Student: The target is a bacterial TfoX N-terminal domain-containing protein, with this sequence: MAKEYFNKLSDLITKLKIEDEVTYSLEVKHFFSGAALYADGTICASWSPMGLAFKLPEQEAEDLIAEGKAKPLKYFAKGRTKKGYALFEDPESCEAVTWKKYFLKAAQQV

The starting minibinder is: DIYDRLDAIAERLYEEYGVEDPDEETMQEMQAAVERPLKKGKILSDSEIRELARKVLERRLRERQ

A model of the two together, with the target as the first chain:
Amino acid sequence: MAKEYFNKLSDLITKLKIEDEVTYSLEVKHFFSGAALYADGTICASWSPMGLAFKLPEQEAEDLIAEGKAKPLKYFAKGRTKKGYALFEDPESCEAVTWKKYFLKAAQQV
Amino acid sequence: DIYDRLDAIAERLYEEYGVEDPDEETMQEMQAAVERPLKKGKILSDSEIRELARKVLERRLRERQ
């Protein structure tokens, strides 16, 4: 399961050419049951069985959740919501280009 | 796989220690502690994974005291 998410996140980053539009060093690494994107060593996005999540400006994440476009992220079922994260539960139901703006915003937050 | 096992083990550890808001740095350290022996070719049992993760969690909690 974790290898699947590593491959999917890596492929998505490559397809969207995110590295061409940022000055940060980007790396996809395993992150528990999923994978995460690191910008200069700081996590900014993840893809796991829960979905595809982005670390965004707190107000933007809250707005997306209030509008019903995203969900809060919890790393563990009994844990607290991680502030600033917007979770999209079924990312493969949308075209890949949908996510490019969020990857760029998340990478700039580091 | 080992990452799915770590995820399940870590969730139980956080519940046992009553930690509701896991910080990403601690989670990254737990994964790194498991990855180091894997890179050396070791095969880890669930008990070994738990002990590695537990030591990281306890150290991070002591640093807050």

Tutor: Every structure and binding outcome here is predicted by computation rather than measured.

Student: The first step mutates the binder with p.Glu11Asp, p.Asp21Glu and p.Asp23Ser. What happens?

Tutor: Together they are predicted to diminish binding. In helix 1, Asp11 still touches target Phe76 but lacks Glu11's hydrogen bond to the backbone of target Ala77. In the following loop, Glu21 keeps the salt bridge to target Lys82, which position 23 only grazes before and after. No single mutation can be blamed, and the starting design remains the current lead.

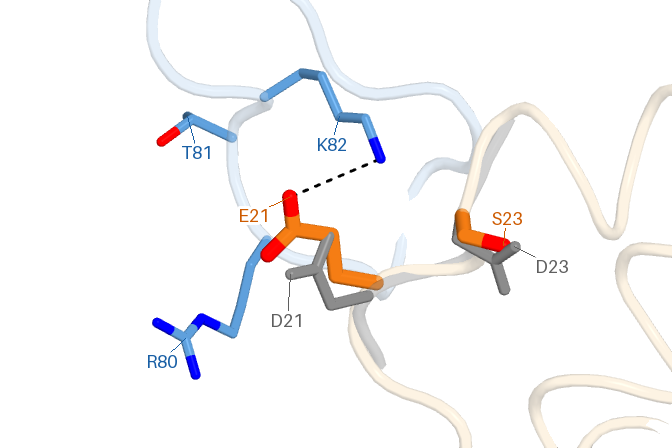
p.Asp21Glu and p.Asp23Ser near target Arg80, Thr81 and Lys82, with old side chains gray, new ones orange and target residues blue. Only one of the repeated predictions is pictured each time, with dashes for its possible hydrogen bonds; the text goes by what most predictions agree on, which may be fewer bonds.

Student: What about p.Glu20Tyr, p.Met30Ile and p.Gln31Tyr?

Tutor: That is a large predicted loss, with no reliable bound arrangement. In the current lead, loop residue Glu20 forms a salt bridge with target Arg80. In helix 2, Met30 rests on target Phe32, and Gln31 hydrogen-bonds to the backbone of target His30 and Phe32. Tyrosine may fit poorly where that slender amide sits, but the mutations cannot be separated.

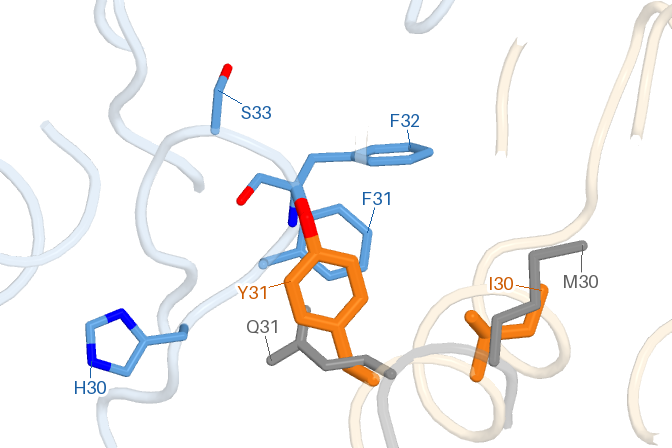
p.Gln31Tyr and p.Met30Ile beside target His30, Phe31, Phe32 and Ser33.

Student: And p.Asp7Ser, p.Ala8Lys and p.Gln28Met?

Tutor: They are predicted to be tolerated, without displacing the current lead. Ser7 in helix 1 keeps a hydrogen bond to the backbone of target Ser33 but loses the one to its side chain. Position 8 has no consistent target contact either way. Met28 in helix 2 trades a hydrogen bond to target Tyr38 for nonpolar contact with Tyr38 and Ile43, which may compensate.

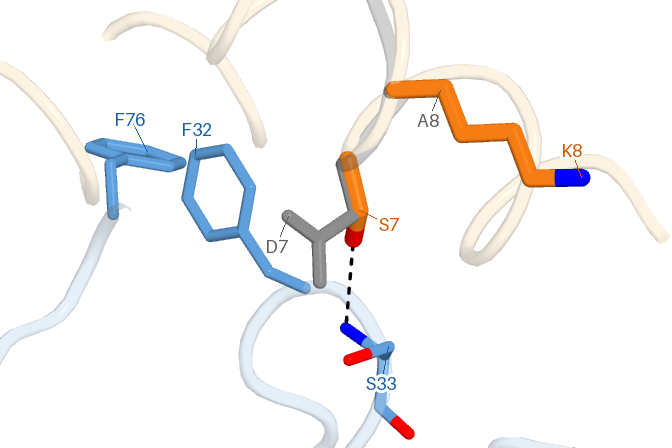
p.Asp7Ser and p.Ala8Lys with target Phe32, Ser33 and Phe76.

Student: How does p.Glu11Val fare alone?

Tutor: It is expected to hurt. Valine stays against target Phe76 but cannot hydrogen-bond to Ala77, and binder Ala10 loses contact with Phe76. Valine branches close to the backbone, which suits helices poorly, so shape may matter here.

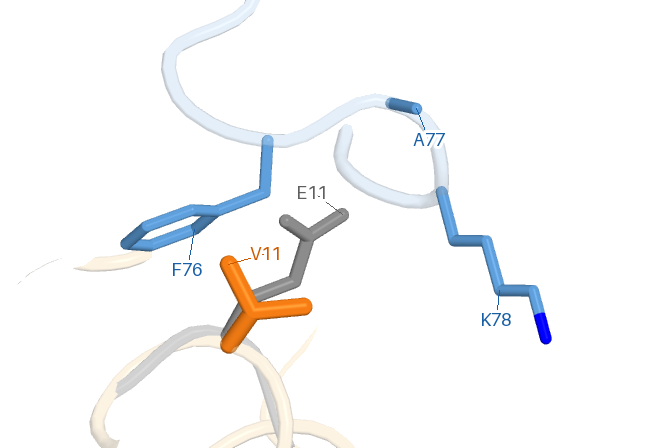
p.Glu11Val next to target Phe76, Ala77 and Lys78.

Student: What follows from p.Tyr3Gln, p.Asp7Ala and p.Glu24Gly?

Tutor: The modelled interface deteriorates severely, leaving no trustworthy placement. The current lead sets Tyr3 against target Ala2 and His30, while Asp7 hydrogen-bonds to target Ser33, and Glu24 in helix 2 to target Tyr75 and Tyr85. Removing an aromatic ring and polar groups from both helices is plausibly too much at once.

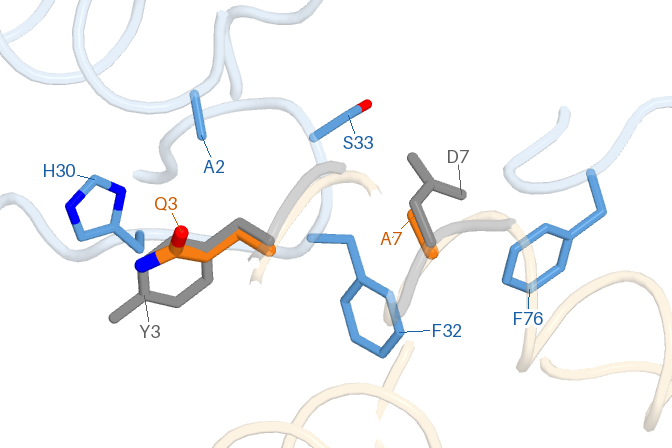
p.Tyr3Gln and p.Asp7Ala, laid onto the earlier design's pose, with target Ala2, His30, Phe32, Ser33 and Phe76.

Student: What does p.Glu11Asn do?

Tutor: Predicted binding is essentially unchanged, so the current lead stands. Asparagine touches target Phe76, yet the Ala77 hydrogen bond and binder Ala10's contact with Phe76 vanish, just as with valine. Those losses alone therefore cannot explain valine's result. An uncharged polar side chain seems acceptable at this position.

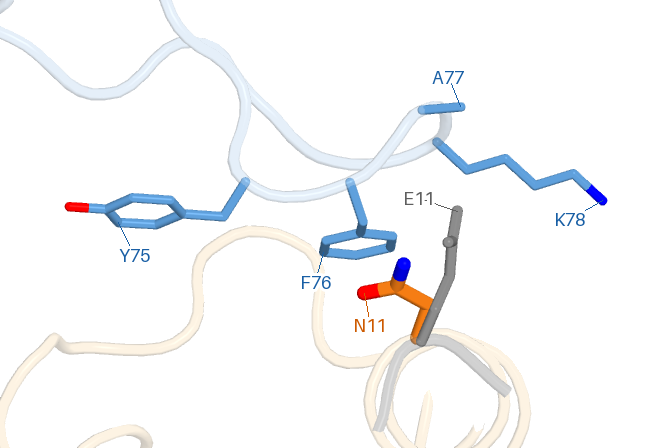
p.Glu11Asn with target Tyr75, Phe76, Ala77 and Lys78.

Student: And p.Tyr3Val by itself?

Tutor: It is predicted to be very damaging. Near the start of helix 1, valine still meets target Ala2 but exchanges His30 for Phe32 and Ser33. Binder Gln31 also loses His30, and Asp7 loses its hydrogen bond to the Ser33 backbone. The long aromatic side chain probably supports this whole cluster.

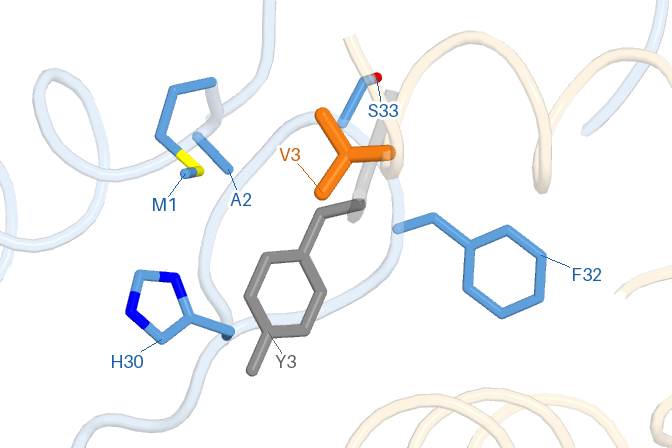
p.Tyr3Val among target Met1, Ala2, His30, Phe32 and Ser33.

Student: How about p.Glu24Leu?

Tutor: That step is a predicted loss. Leucine lies against target Phe31 and Ile43 but gives up glutamate's hydrogen bonds to Tyr75 and Tyr85. Binder Gln28 also stops nestling against target Tyr38. Although the site is rich in aromatic rings, its tyrosine hydroxyls appear to need a polar partner.

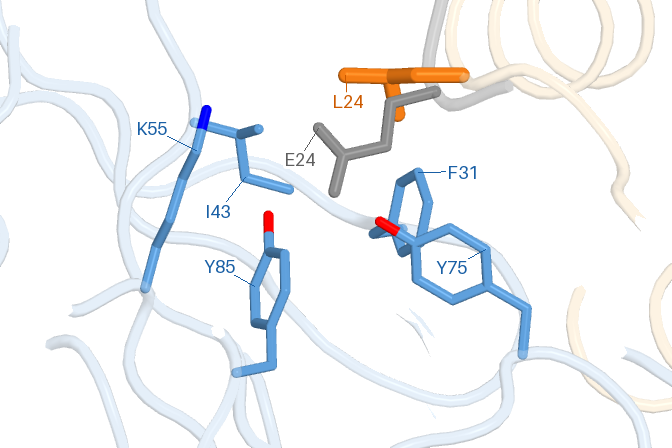
p.Glu24Leu with target Phe31, Ile43, Lys55, Tyr75 and Tyr85.

Student: What comes of p.Leu6Ala?

Tutor: It is predicted to diminish binding. From helix 1, Leu6 presses on target Phe32, which alanine hardly reaches, and binder Gln31 loses its hydrogen bond to the backbone of target His30. Binder Asp7, Ala10, Met27 and Met30 also surround Phe32 in the current lead, so the smaller residue likely leaves a gap in the ring's cradle.

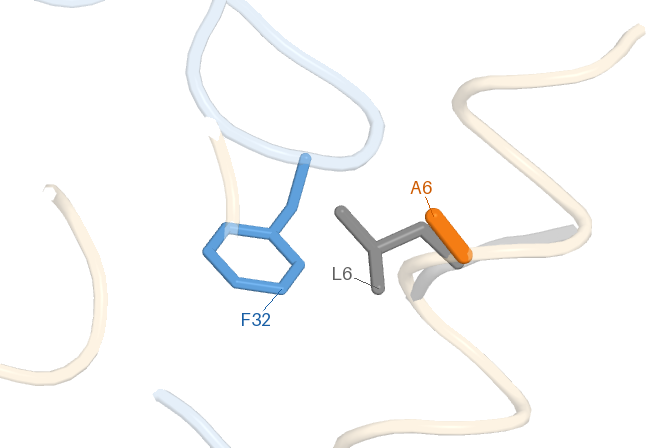
p.Leu6Ala facing target Phe32.

Student: And p.Asp21Ser, in the loop?

Tutor: This is expected to hurt. Aspartate forms a salt bridge with target Lys82, whereas the short, neutral serine only brushes it. A negative charge seems useful here, though the earlier variant containing Glu21 shows that keeping it does not guarantee a favorable prediction.

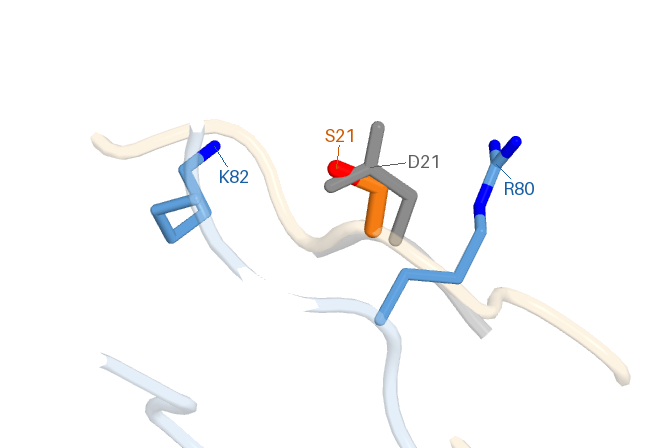
p.Asp21Ser near target Arg80 and Lys82.

Student: What is the outcome of p.Gln28Glu?

Tutor: It is predicted to boost binding, and this variant becomes the current lead. Glutamate rests on target Tyr38 and hydrogen-bonds to it, just as glutamine does, so the contacts do not explain the gain. A charged carboxylate may accept the tyrosine's hydrogen bond more strongly than an amide.

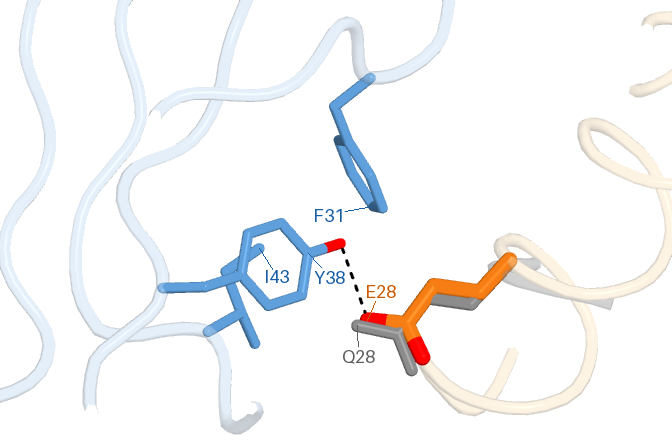
p.Gln28Glu with target Phe31, Tyr38 and Ile43.

Student: On that background, what about p.Asp1Glu, p.Asp4Thr and p.Glu28Phe?

Tutor: The combination is predicted to be highly damaging. At the binder's N-terminus, Glu1 touches target Met1 instead of hydrogen-bonding to the Ala2 backbone. Thr4 gives up Asp4's contact with Met1 and only skims target Ser33. Phe28 loses the hydrogen bond to target Tyr38 and scarcely meets it or Lys29. Any of these could contribute.

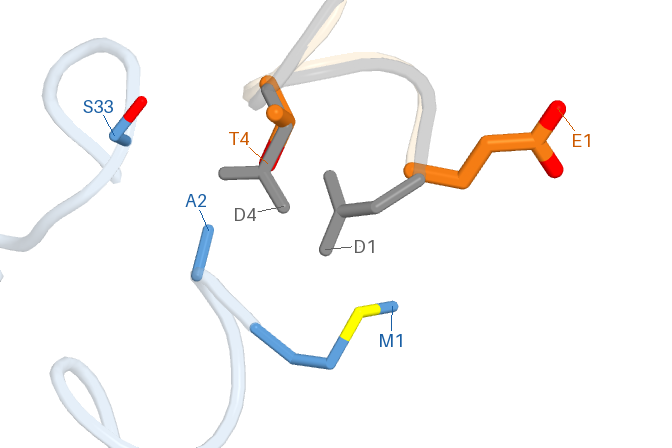
p.Asp1Glu and p.Asp4Thr beside target Met1, Ala2 and Ser33.

Student: How does p.Glu24Asn compare with the current lead?

Tutor: It is predicted to be tolerated, with no gain to carry forward. Asparagine keeps contact with target Ile43 and the hydrogen bond to Tyr75, losing the bond to Tyr85. Set beside leucine, this suggests that a polar partner for Tyr75 matters more than negative charge.

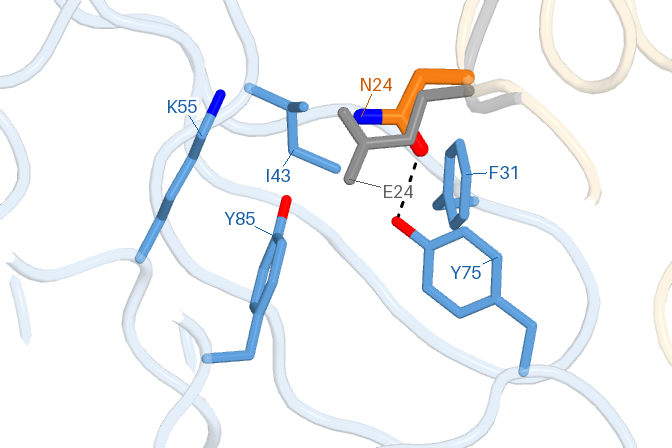
p.Glu24Asn with target Phe31, Ile43, Lys55, Tyr75 and Tyr85.

Student: And p.Met27Ile?

Tutor: The modelled interface deteriorates sharply. From helix 2, methionine reaches among target Phe31, Phe32, Tyr75 and Phe76, and isoleucine keeps all but Phe76. That contact also disappears with the tolerated p.Glu11Asn, so it hardly explains the size of the loss. More likely, a flexible, unbranched chain fits between these rings better than a stiff, branched one.

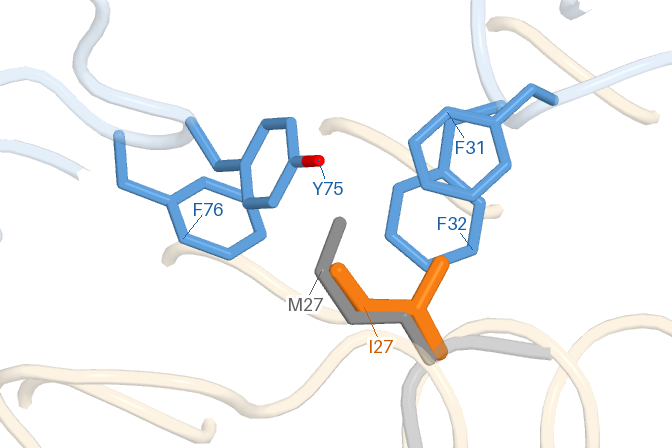
p.Met27Ile among target Phe31, Phe32, Tyr75 and Phe76.

Student: What does p.Asp1Thr do?

Tutor: It gives a predicted loss. Aspartate hydrogen-bonds to the backbone of target Ala2, while threonine makes only glancing contact there. A carboxylate may be the better partner for exposed backbone at the target's N-terminus.

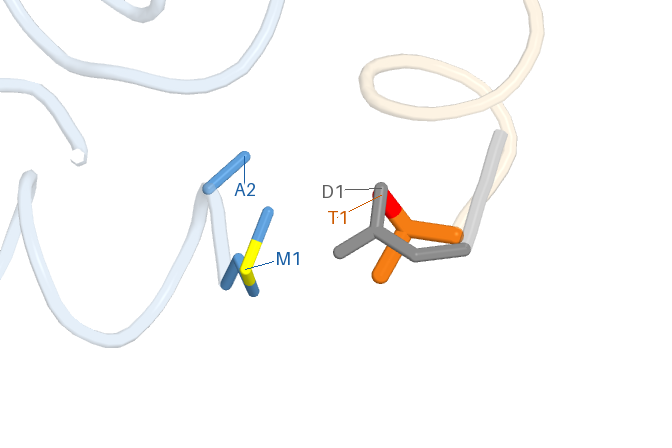
p.Asp1Thr near target Met1 and Ala2.

Student: And p.Asp7His?

Tutor: No real change in binding is predicted, and the current lead stays. Histidine loses the hydrogen bonds to target Ser33 but still touches it and Phe32, and also reaches Phe76. The ring's added contact may offset the lost bonds. Together with the Ser7 variant, this suggests a fairly permissive position.

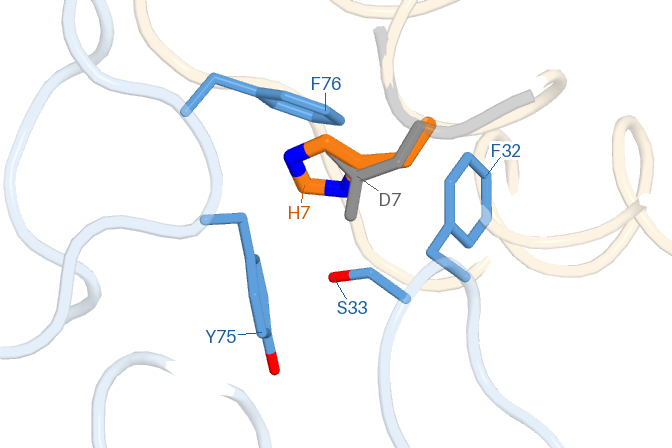
p.Asp7His with target Phe32, Ser33, Tyr75 and Phe76.

Student: What happens with p.Tyr3Leu, p.Pro22Leu and p.Met30Arg?

Tutor: They are expected to hurt badly, and no dependable complex emerges. The aromatic ring at position 3 is gone again. So is Pro22, which sits on target Phe76 while its backbone hydrogen-bonds to Lys82, and which probably stiffens the binder's loop. Arg30 brings charge to a position that meets nonpolar target Phe32. Each is a plausible cause, but none is isolated.

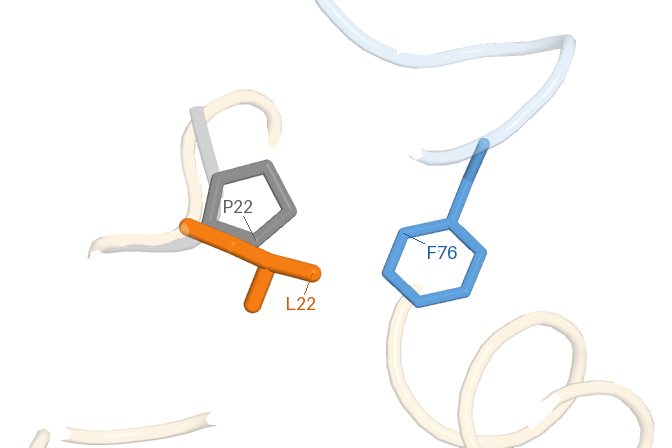
p.Pro22Leu, laid onto the earlier design's pose, beside target Phe76.

Student: How about p.Glu15Leu?

Tutor: This one is predicted to be tolerated but is not kept. Late in helix 1, Glu15 both lies along target Lys78 and forms a salt bridge with it. Leucine preserves only the packing, so contact with lysine's hydrocarbon stem may be enough.

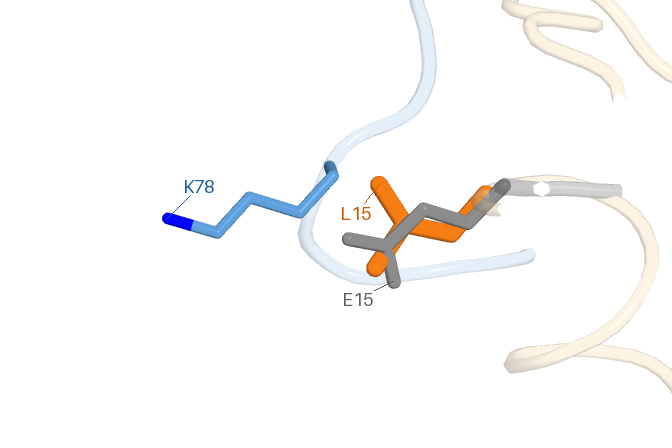
p.Glu15Leu alongside target Lys78.

Student: And p.Glu20Tyr with p.Lys39Phe and p.Val56Ala?

Tutor: This step is predicted to be advantageous and becomes the current lead. Tyr20 loses the salt bridge to target Arg80, keeps the backbone-to-backbone hydrogen bond with it, and now lies against Phe76 and Lys78. Meanwhile, binder Ala10 and Met27 lose Phe76, and Glu11 loses its bond to target Ala77.

Positions 39 in helix 2 and 56 in helix 3 make no lasting target contact before or after. Tyr20 is thus the tempting explanation, but the others could act through the binder's fold. Tyr20 also appears in the earlier large loss, which hints that the trouble there comes from p.Met30Ile or p.Gln31Tyr.

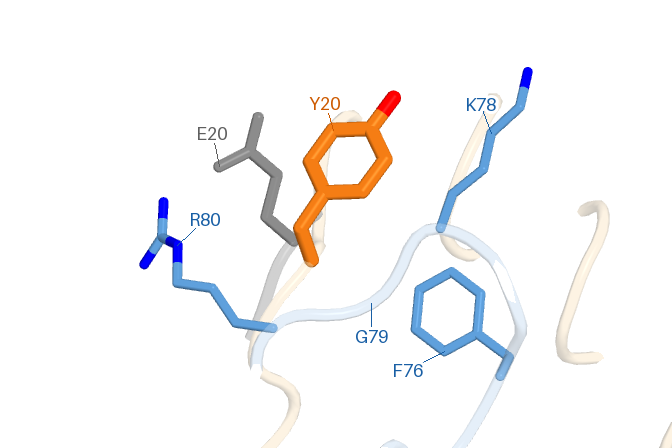
p.Glu20Tyr with target Phe76, Lys78, Gly79 and Arg80.

Student: Which design comes out best overall?

Tutor: That last one, carrying p.Glu20Tyr, p.Gln28Glu, p.Lys39Phe and p.Val56Ala. It has a confidently modelled interface and a large predicted gain over the start. Its sequence is: DIYDRLDAIAERLYEEYGVYDPDEETMEEMQAAVERPLFKGKILSDSEIRELARKALERRLRERQ

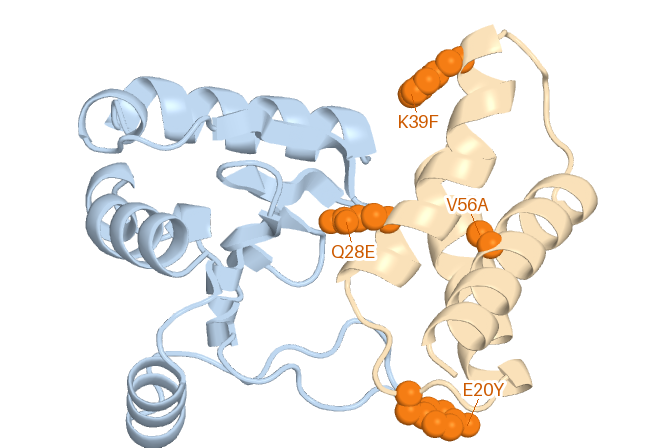
The whole final complex, with the target pale blue, the binder pale orange and side chains that differ from the start as orange spheres.

Student: So what does this target want from a binder?

Tutor: The predictions favor close-fitting side chains around its aromatic patch of His30, Phe31, Phe32, Tyr75 and Phe76. On the binder, that means a large aromatic residue at 3, a sizeable hydrophobic one at 6 and flexible methionine at 27. Tyr14, Tyr20 and Pro22 cover target Phe76, and Gln31 bonds to the target's backbone, though none of these is tested alone.

Around that core, they favor a polar residue at binder position 24 for target Tyr75, glutamate at 28 for Tyr38 and aspartate at 21 for Lys82. Aspartate is also preferred to threonine at position 1, although its contact is not evident in the final model. Binder positions 7 and 15 allow more variety, and 11 accepts asparagine.

They argue against shrinking binder residues 3 or 6, putting valine at 11 or isoleucine at 27, making 24 purely hydrophobic, or removing the charge at 21.